The target is the divalent-cation tolerance protein CutA from an unclassified Campylobacter.

Target sequence: MIVLSTTASKKEAKALGKLLLEKRLVTCVQRLKIKSMYRWENTLCKAKEYLLILKTTKENLNELESIVKANHSYEVPQFVALKADFISKEYKKWLEKECKSVKNSKKNKA

Starting antibody Fv, numbered sequentially along each chain: VH: QVQLKESGPGLVQPSQTLSLTCTVSGFSLTEYFVNWVRQATGRGLEWMGGVFTIAFIDYNSALKSRLTITRDTSKSQVFLKMHSLQSEDTATYYCARLVRTNPKFGFTFDAWGQGTTVTVSS VL: DIQMTQSPASLSASLGETVTIECRASEDISNKLAWYQQKPGKSPQLLIYNAKKLHTGVPSRFSGSGSGTQYSLKINSLQSEDVASYFCQHSNNFPFTFGGGTKLELK

The two are predicted to dock like this:
């Protein structure tokens, strides 16, 4: 799974990315500086932001979304998950190995 | 019922450390951000900084080297500690609640404490 | 950092007059502008957010306008309780910055 999110600053993007890696909710975090335009209440808004590209497993999406929402300065943070139609075997093995197992997390919550 | 109240010493000497406490009621620090803003007598307002999330704290760059802001959400308290005080640090210090005004990034200060005046005398 | 420039720095007006205070940002802030009122000896209070929206409890004689880099606060039918300093503030990005203020007095 590829998850897209954005932050208002480089400092926030770094802090959020580090938190997600420490919790093993993602295997990889990539950051890009971007410019955004969006509509809000009949206004064309412009922003300088940082795009986060997160590499994770489908099983971790719910917890990942919860942690991103709880640790984000935006009221409605972007959280858009894309399914990979193809992923190379070795990359997939590494990605899955470095993400935590949701089955173990469910046992710990009980 | 939203209230913020600053407390701390009113008079400090140069080179000393300022310690202020903001105690809040009527809302949770887990739901709203509280930041510090100061105002020298007869002057404009200066944003100092605040804790935004557990992972993210930001400061005014001019103050960053001397300034630490922390919070205790269970005690409903936000703290300010600023080292190496000088006469230009004489001001009224406010804590103020931020509210989000945009789905992405946008904030205003919708509730302010009464302020605490700090004088740095030589 | 975005600089906020207010004008005028001070203003005298009579009861019942209409006054306008200007605020200019050094770059486009996409209507992410607030106005605060600070009465003598008191803390600031939010008047307007998102350039044009009145905060709860603010009299309708206050209004905000503008877009891009240019914004205005208008007070219709000035009342004695409107004697205060007024500040604009942007929240387009960090750091938040304030205008230098406008002191409003009665003639």
């Amino acid at each position: 799974m590829i998850v897209l999110s954005t932050t208002a600053s480089k400092k926030e993007a770094k802090a959020l990315g580090k938190l997600l890696l420490e919790k093993r909710l993602v295997t990889c975090v990539q950051r890009l500086k971007i410019k955004s335009m969006y509509r809000w209440e009949n206004t064309l808004c412009k922003a300088k932001e940082y795009l986060l590209i997160l590499k994770t497993t489908k099983e971790n999406l719910n917890e990942l979304e919860s942690i991103v929402k709880a640790n984000h300065s935006y009221e409605v943070p972007q959280f858009v998950a894309l399914k990979a139609d193809f992923i190379s075997k070795e990359y997939k093995k590494w990605l899955e190995k470095e993400c935590k197992s949701v089955k173990n997390s469910k046992k710990n919550k009980a | 019922q939203v209230q913020l109240k600053e407390s701390g010493p009113g008079l400090v000497q140069p080179s000393q450390t300022l310690s202020l406490t903001c105690t809040v009621s009527g809302f949770s620090l887990t739901e709203y951000f509280v930041n510090w803003v100061r105002q020298a007598t007869g002057r404009g307002l200066e944003w100092m900084g605040g804790v935004f999330t557990i992972a993210f704290i930001d400061y005014n760059s001019a103050l960053k080297s001397r300034l630490t802001i922390t919070r205790d959400t269970s005690k409903s308290q936000v703290f300010l500690k600023m080292h190496s005080l000088q006469s230009e640090d004489t001001a009224t210090y406010y804590c103020a609640r931020l509210v989000r005004t945009n789905p992405k990034f946008g904030f205003t200060f919708d509730a302010w404490g009464q302020g605490t005046t700090v004088t740095v005398s030589s | 950092d975005i600089q906020m420039t207010q004008s005028p720095a001070s203003l005298s007006a009579s009861l019942g007059e209409t006054v306008t205070i200007e605020c200019r940002a050094s770059e486009d802030i996409s209507n992410k502008l607030a106005w605060y009122q600070q009465k003598p000896g008191k803390s600031p209070q939010l008047l307007i957010y998102n350039a044009k929206k009145l905060h709860t409890g603010v009299p309708s004689r206050f209004s905000g306008s503008g877009s891009g880099t240019q914004y205005s606060l208008k007070i219709n039918s000035l009342q004695s309780e409107d004697v205060a300093s007024y500040f604009c503030q942007h929240s387009n990005n960090f750091p938040f910055t304030f205008g230098g203020g406008t002191k409003l007095e009665l003639k």

All structures and binding outcomes described here are computed predictions rather than measurements.

The first mutant combines A to S at VH position 55, K to S at VH position 104 and S to G at VL position 30. Predicted affinity decreases, so the starting design remains the reference. No reliable pose emerges, which leaves only the old contacts to reason from. VH K104 lies against target Y38 and Y74 and forms a salt bridge with target E49, which a short, neutral serine cannot reproduce. Glycine also removes the VL side chain that rests on target C45.

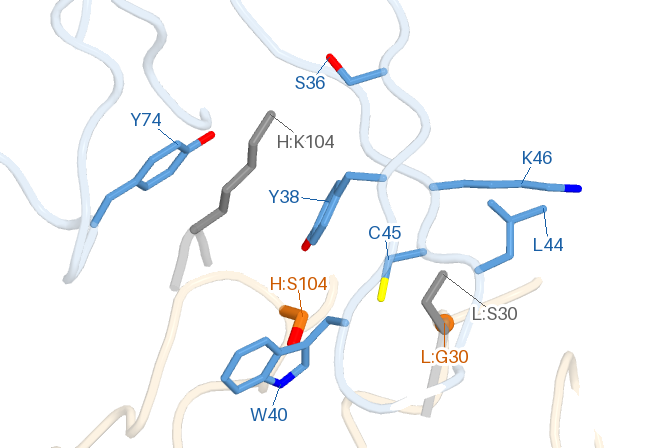
VH K to S at 104 and VL S to G at 30, overlaid on the reference pose near target Y38, C45 and Y74, with old side chains gray, new ones orange and target residues blue. Throughout, dashed lines are the polar contacts of just the one model drawn; some don't hold up in repeat predictions, and the text doesn't count them.

Changing T to S at VH position 53, P to K at VH position 103 and S to V at VL position 30 is predicted to impair binding. The mutant cannot be placed with confidence. In the reference, VH P103 sits against target W40 and V76 and makes backbone hydrogen bonds with target E75 and V76. A flexible, charged lysine may unsettle that arrangement, although the other substitutions could also contribute.

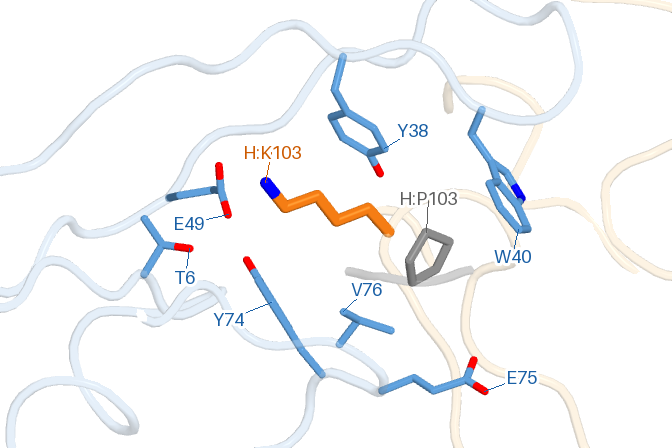
VH P to K at 103, overlaid on the reference pose near target W40, E75 and V76.

With three VH substitutions, T to M at position 53, K to R at position 104 and F to I at position 105, predicted affinity decreases. The new contacts are uncertain. In the reference, VH T53 touches target N71 and H72, and VH F105 touches target A8 and Y74. Keeping a positive charge at VH 104 is not enough in this combination, perhaps because the new shapes fit poorly.

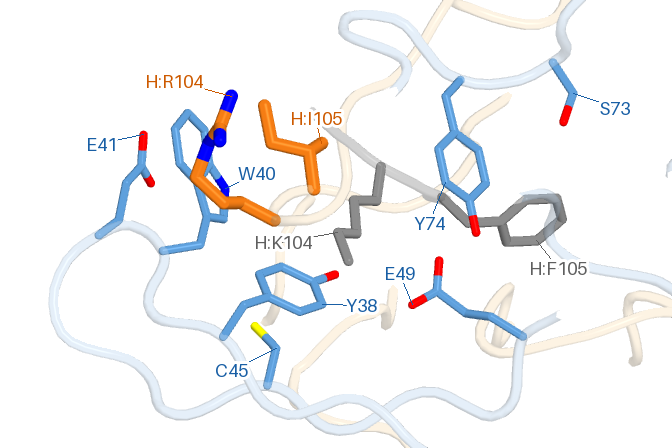
VH K to R at 104 and F to I at 105, overlaid on the reference pose near target Y38, E49 and Y74.

The next mutant carries F to R at VH position 56, R to K at VH position 100 and D to F at VL position 28. It is predicted to impair binding, and its pose is unresolved. VH F56 normally lies along target K11 and E12, so arginine would trade a flat ring for a positive charge near a lysine. Lysine at VH 100 might also miss the arginine's hydrogen bond to the target S73 backbone.

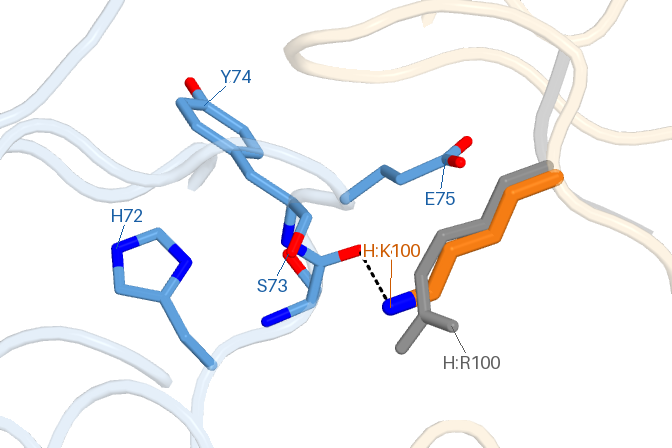
VH R to K at 100, beside target S73 and E75.

Two VH substitutions, D to E at position 58 and R to P at position 100, are predicted to improve binding, and this mutant becomes the reference. Glutamate keeps the salt bridge to target K11, while the neighboring VH I57 backbone gains a hydrogen bond to that lysine. Proline stays against target E75 but gives up the hydrogen bond to target S73, which VH F107 also stops touching. Meanwhile, VH K104 gains packing against target E49. The longer acid may let CDR-H2 settle better, or proline may stiffen CDR-H3 in a useful shape, but the two effects cannot be separated here.

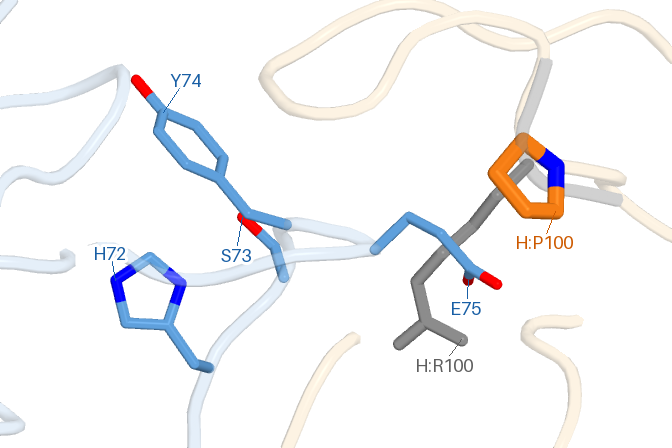
VH R to P at 100, beside target S73 and E75.

When F to I at VH position 52 joins S to A at VL position 30 and N to Y at VL position 31, predicted affinity decreases sharply. There is no dependable pose to inspect. VH F52 has no consistent target contact in the reference, whereas VL S30 hydrogen-bonds to the target K46 backbone and VL N31 rests on target T43. Alanine lacks the serine hydroxyl, and tyrosine may be too bulky for its site.

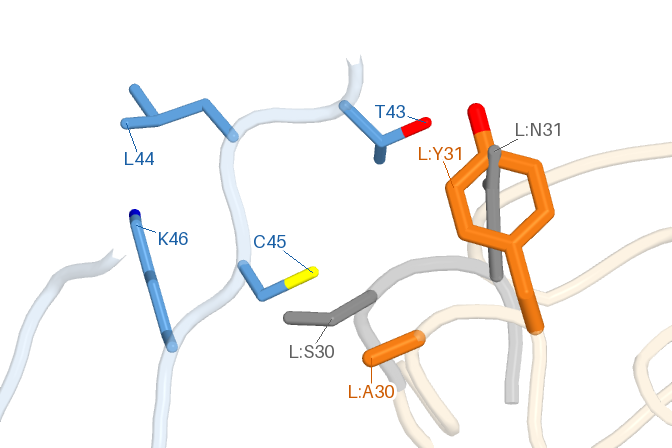
VL S to A at 30 and N to Y at 31, beside target T43, C45 and K46.

Next come A to V at VH position 55, I to T at VH position 57 and F to Y at VL position 94. Predicted affinity increases, and all three carry forward into the reference. Where alanine only grazes target A15, valine packs against both A15 and L19, plausibly filling a hydrophobic patch on that target helix. VH T57 keeps the backbone hydrogen bond to target K11. VL Y94 reaches target S9, whereas phenylalanine has no steady contact. Either gain could outweigh the packing lost between VH K104 and target E49, whose salt bridge remains.

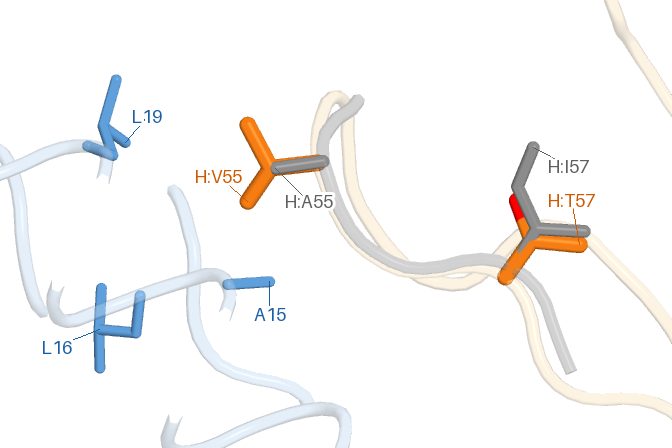
VH A to V at 55 and I to T at 57, with target A15, L16 and L19.

A mutant confined to CDR-H3 has T to L at VH position 101, K to S at position 104 and F to S at position 105. It is predicted to impair binding severely. No trustworthy pose is available, but two serines would remove the salt bridge to target E49 and much of the surface covering target A8, Y38 and Y74. Leucine might also disturb the backbone hydrogen bond from VH 101 to target W40.

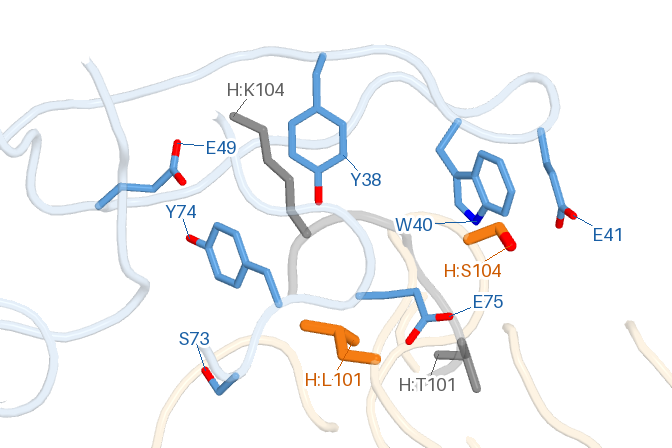
VH K to S at 104 and T to L at 101, overlaid on the reference pose near target Y38, W40 and E49.

In VL, S to D at position 30 together with K to I at position 32 decreases predicted affinity. Aspartate preserves the hydrogen bond to the target K46 backbone, though its packing moves from target C45 to K46. Isoleucine cannot replace the lysine's hydrogen bond to target Y38. VH K104 regains packing on target E49, but VH T101 loses its bond to target W40, and packing is lost between VH N102 and target Y38 and between VL N31 and target T43. This suggests a loosening that spreads across both chains.

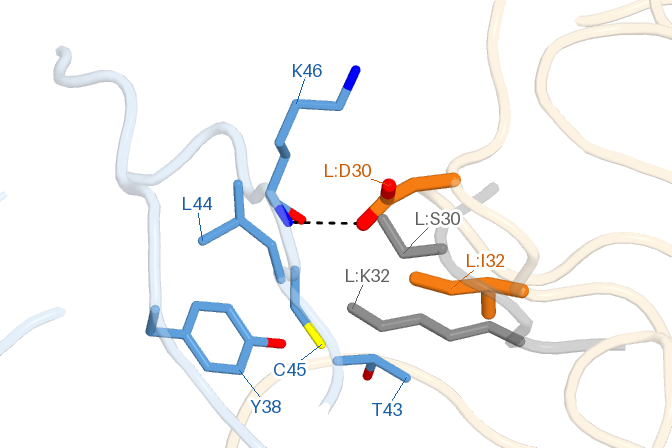
VL S to D at 30 and K to I at 32, beside target Y38, C45 and K46.

Substituting E to W at VH position 58 and N to W at VH position 102 brings a large decrease in predicted affinity. Where the tryptophans would sit is unclear. The first necessarily removes the salt bridge to target K11. The second replaces a compact amide that hydrogen-bonds to target Y38 and nestles against Y38 and W40, where a large ring may not fit.

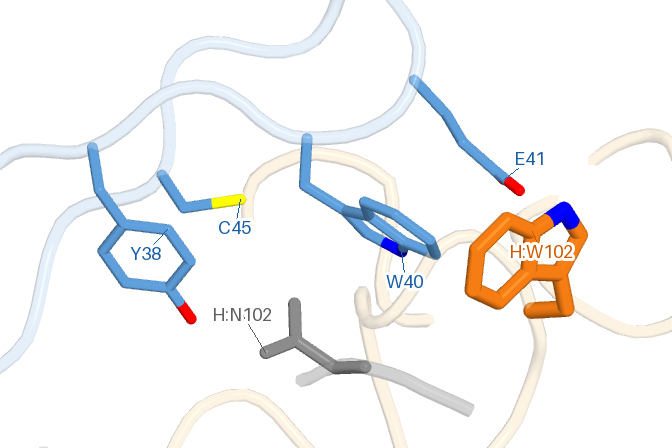
VH N to W at 102, overlaid on the reference pose near target Y38 and W40.

Another mutant has I to Y at VH position 54, N to Y at VH position 102 and N to R at VL position 50, and is predicted to impair binding greatly. VH 54 still only brushes target N71. VL R50 gains a salt bridge to target E41, and VH Y102 lies against target W40, E75 and V76, but its hydrogen bond to target Y38 is gone. VH T101 also loses its bond to target W40, and VH F105 leaves target A8 and Y74 for W40. The new contacts apparently fail to compensate for a rearranged CDR-H3.

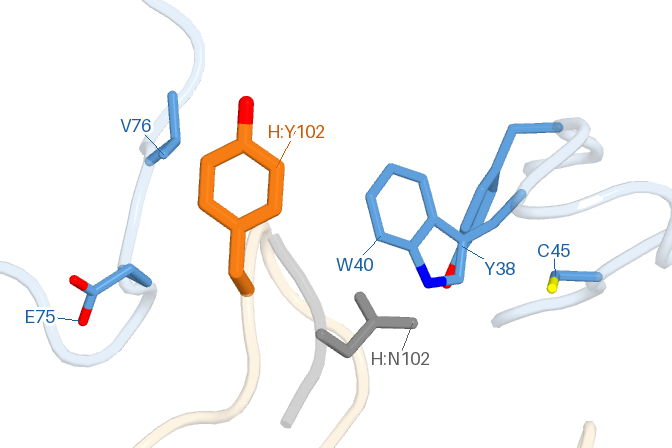
VH N to Y at 102, among target Y38, W40, E75 and V76.

Predicted affinity decreases with T to S at VH position 53 and P to L at VH position 103. Serine keeps contact with target N71 and H72 and adds a hydrogen bond to the N71 backbone. Leucine still touches target W40 and V76 but loses the backbone bond to target E75. Contacts from VH F33 to target S73 and from VL K32 to target Y38 disappear too. Proline may therefore supply a backbone shape that hydrophobicity alone cannot replace.

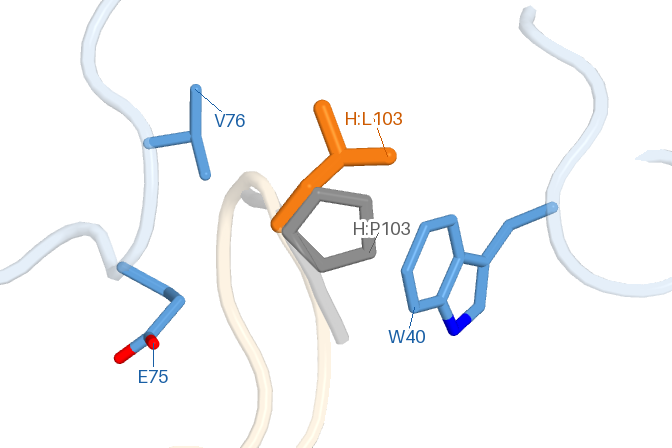
VH P to L at 103, beside target W40, E75 and V76.

Combining F to E at VH position 56, T to I at VH position 57 and N to S at VL position 31 is predicted to impair binding substantially. Glutamate finds a hydrogen bond to target S9 but sits close to target E12, making charge repulsion a likely cost. VH 57 keeps its backbone bond to target K11 with either side chain. The shorter VL S31 loses the hydrogen bond to target T43 and hardly reaches that residue.

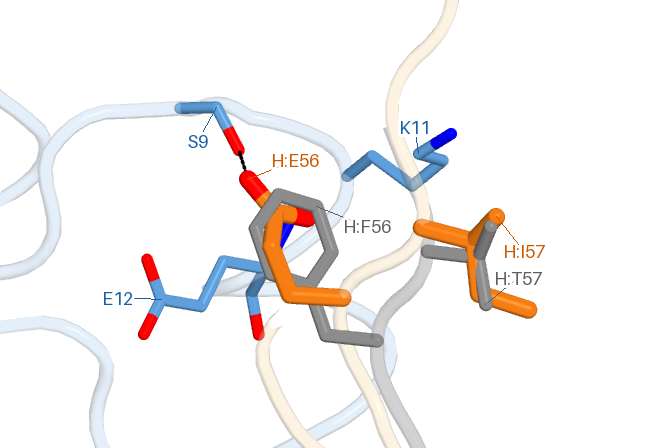
VH F to E at 56 and T to I at 57, beside target S9, K11 and E12.

For P to S at VH position 103 with S to Y at VL position 30, predicted affinity decreases. VH S103 holds on to target V76 but loses both the packing on target W40 and the backbone bond to target E75, the same bond that leucine loses. VL Y30 covers target C45 and K46 without the original hydrogen bond, so either substitution could be responsible.

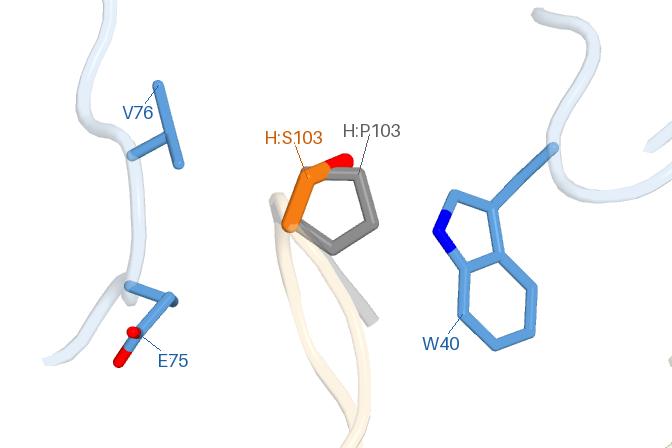
VH P to S at 103, beside target W40, E75 and V76.

Pairing F to R at VH position 33 with F to Q at VH position 105 is predicted to improve binding, and both enter the reference. Arginine retains the contact with target S73 and adds hydrogen bonds to the backbone of target H72 and S73, a good match for its several donor groups. Glutamine keeps contact with target A8 but no longer with Y74. The new hydrogen bonds are a plausible explanation, although neither substitution is tested alone.

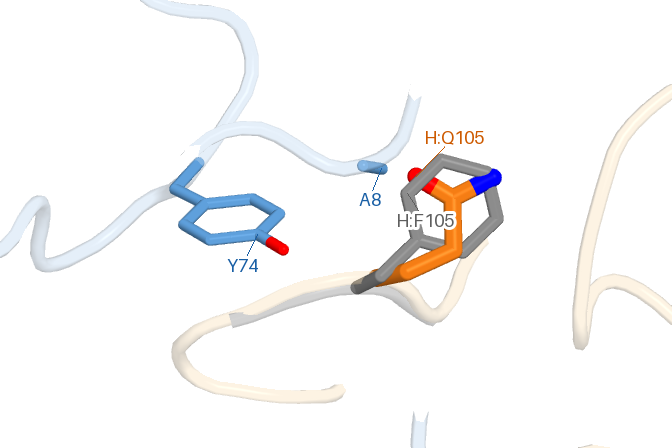
VH F to Q at 105, with target A8 and Y74.

This mutant is the best design overall, with a large increase in predicted affinity over the start and a modelled interface of moderate confidence. In VH it carries F to R at 33, A to V at 55, I to T at 57, D to E at 58, R to P at 100 and F to Q at 105. In VL it carries F to Y at 94.

Final sequence: VH: QVQLKESGPGLVQPSQTLSLTCTVSGFSLTEYRVNWVRQATGRGLEWMGGVFTIVFTEYNSALKSRLTITRDTSKSQVFLKMHSLQSEDTATYYCARLVPTNPKQGFTFDAWGQGTTVTVSS VL: DIQMTQSPASLSASLGETVTIECRASEDISNKLAWYQQKPGKSPQLLIYNAKKLHTGVPSRFSGSGSGTQYSLKINSLQSEDVASYFCQHSNNYPFTFGGGTKLELK

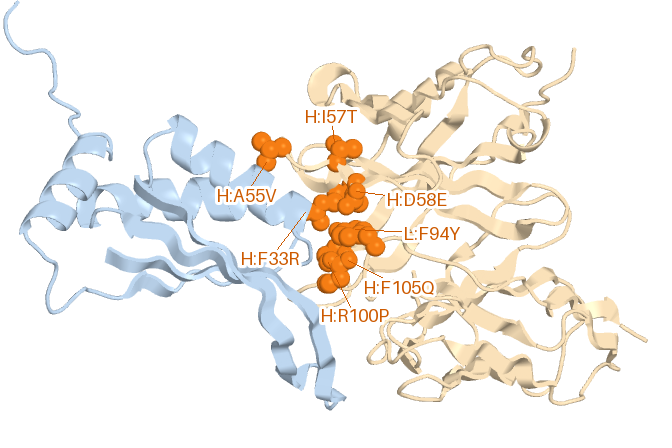
The whole final complex, with CutA pale blue, the Fv pale orange and side chains that differ from the start shown as orange spheres.

Because every mutant changes several residues, the preferences of individual positions are inferences. The predictions favor a CDR-H3 fitted around target Y38, W40 and Y74 to V76, with a compact hydrogen-bonding residue at VH 102, proline at VH 103 and lysine at VH 104 to pair with target E49. Proline at VH 100 and glutamine at VH 105 are compatible with that fit. Around it, they favor a long hydrogen-bond donor at VH 33, a modest hydrophobic side chain at VH 55 for target A15 and L19, an aromatic ring at VH 56 and an acid at VH 58 for target K11. In VL, they favor the polar set S30, N31 and K32, with Y94 reaching target S9. They disfavor an acid beside target E12, large aromatics at VH 102, serine at VH 104, and trading the hydrogen bonds to target Y38, K46 or E75 for extra bulk.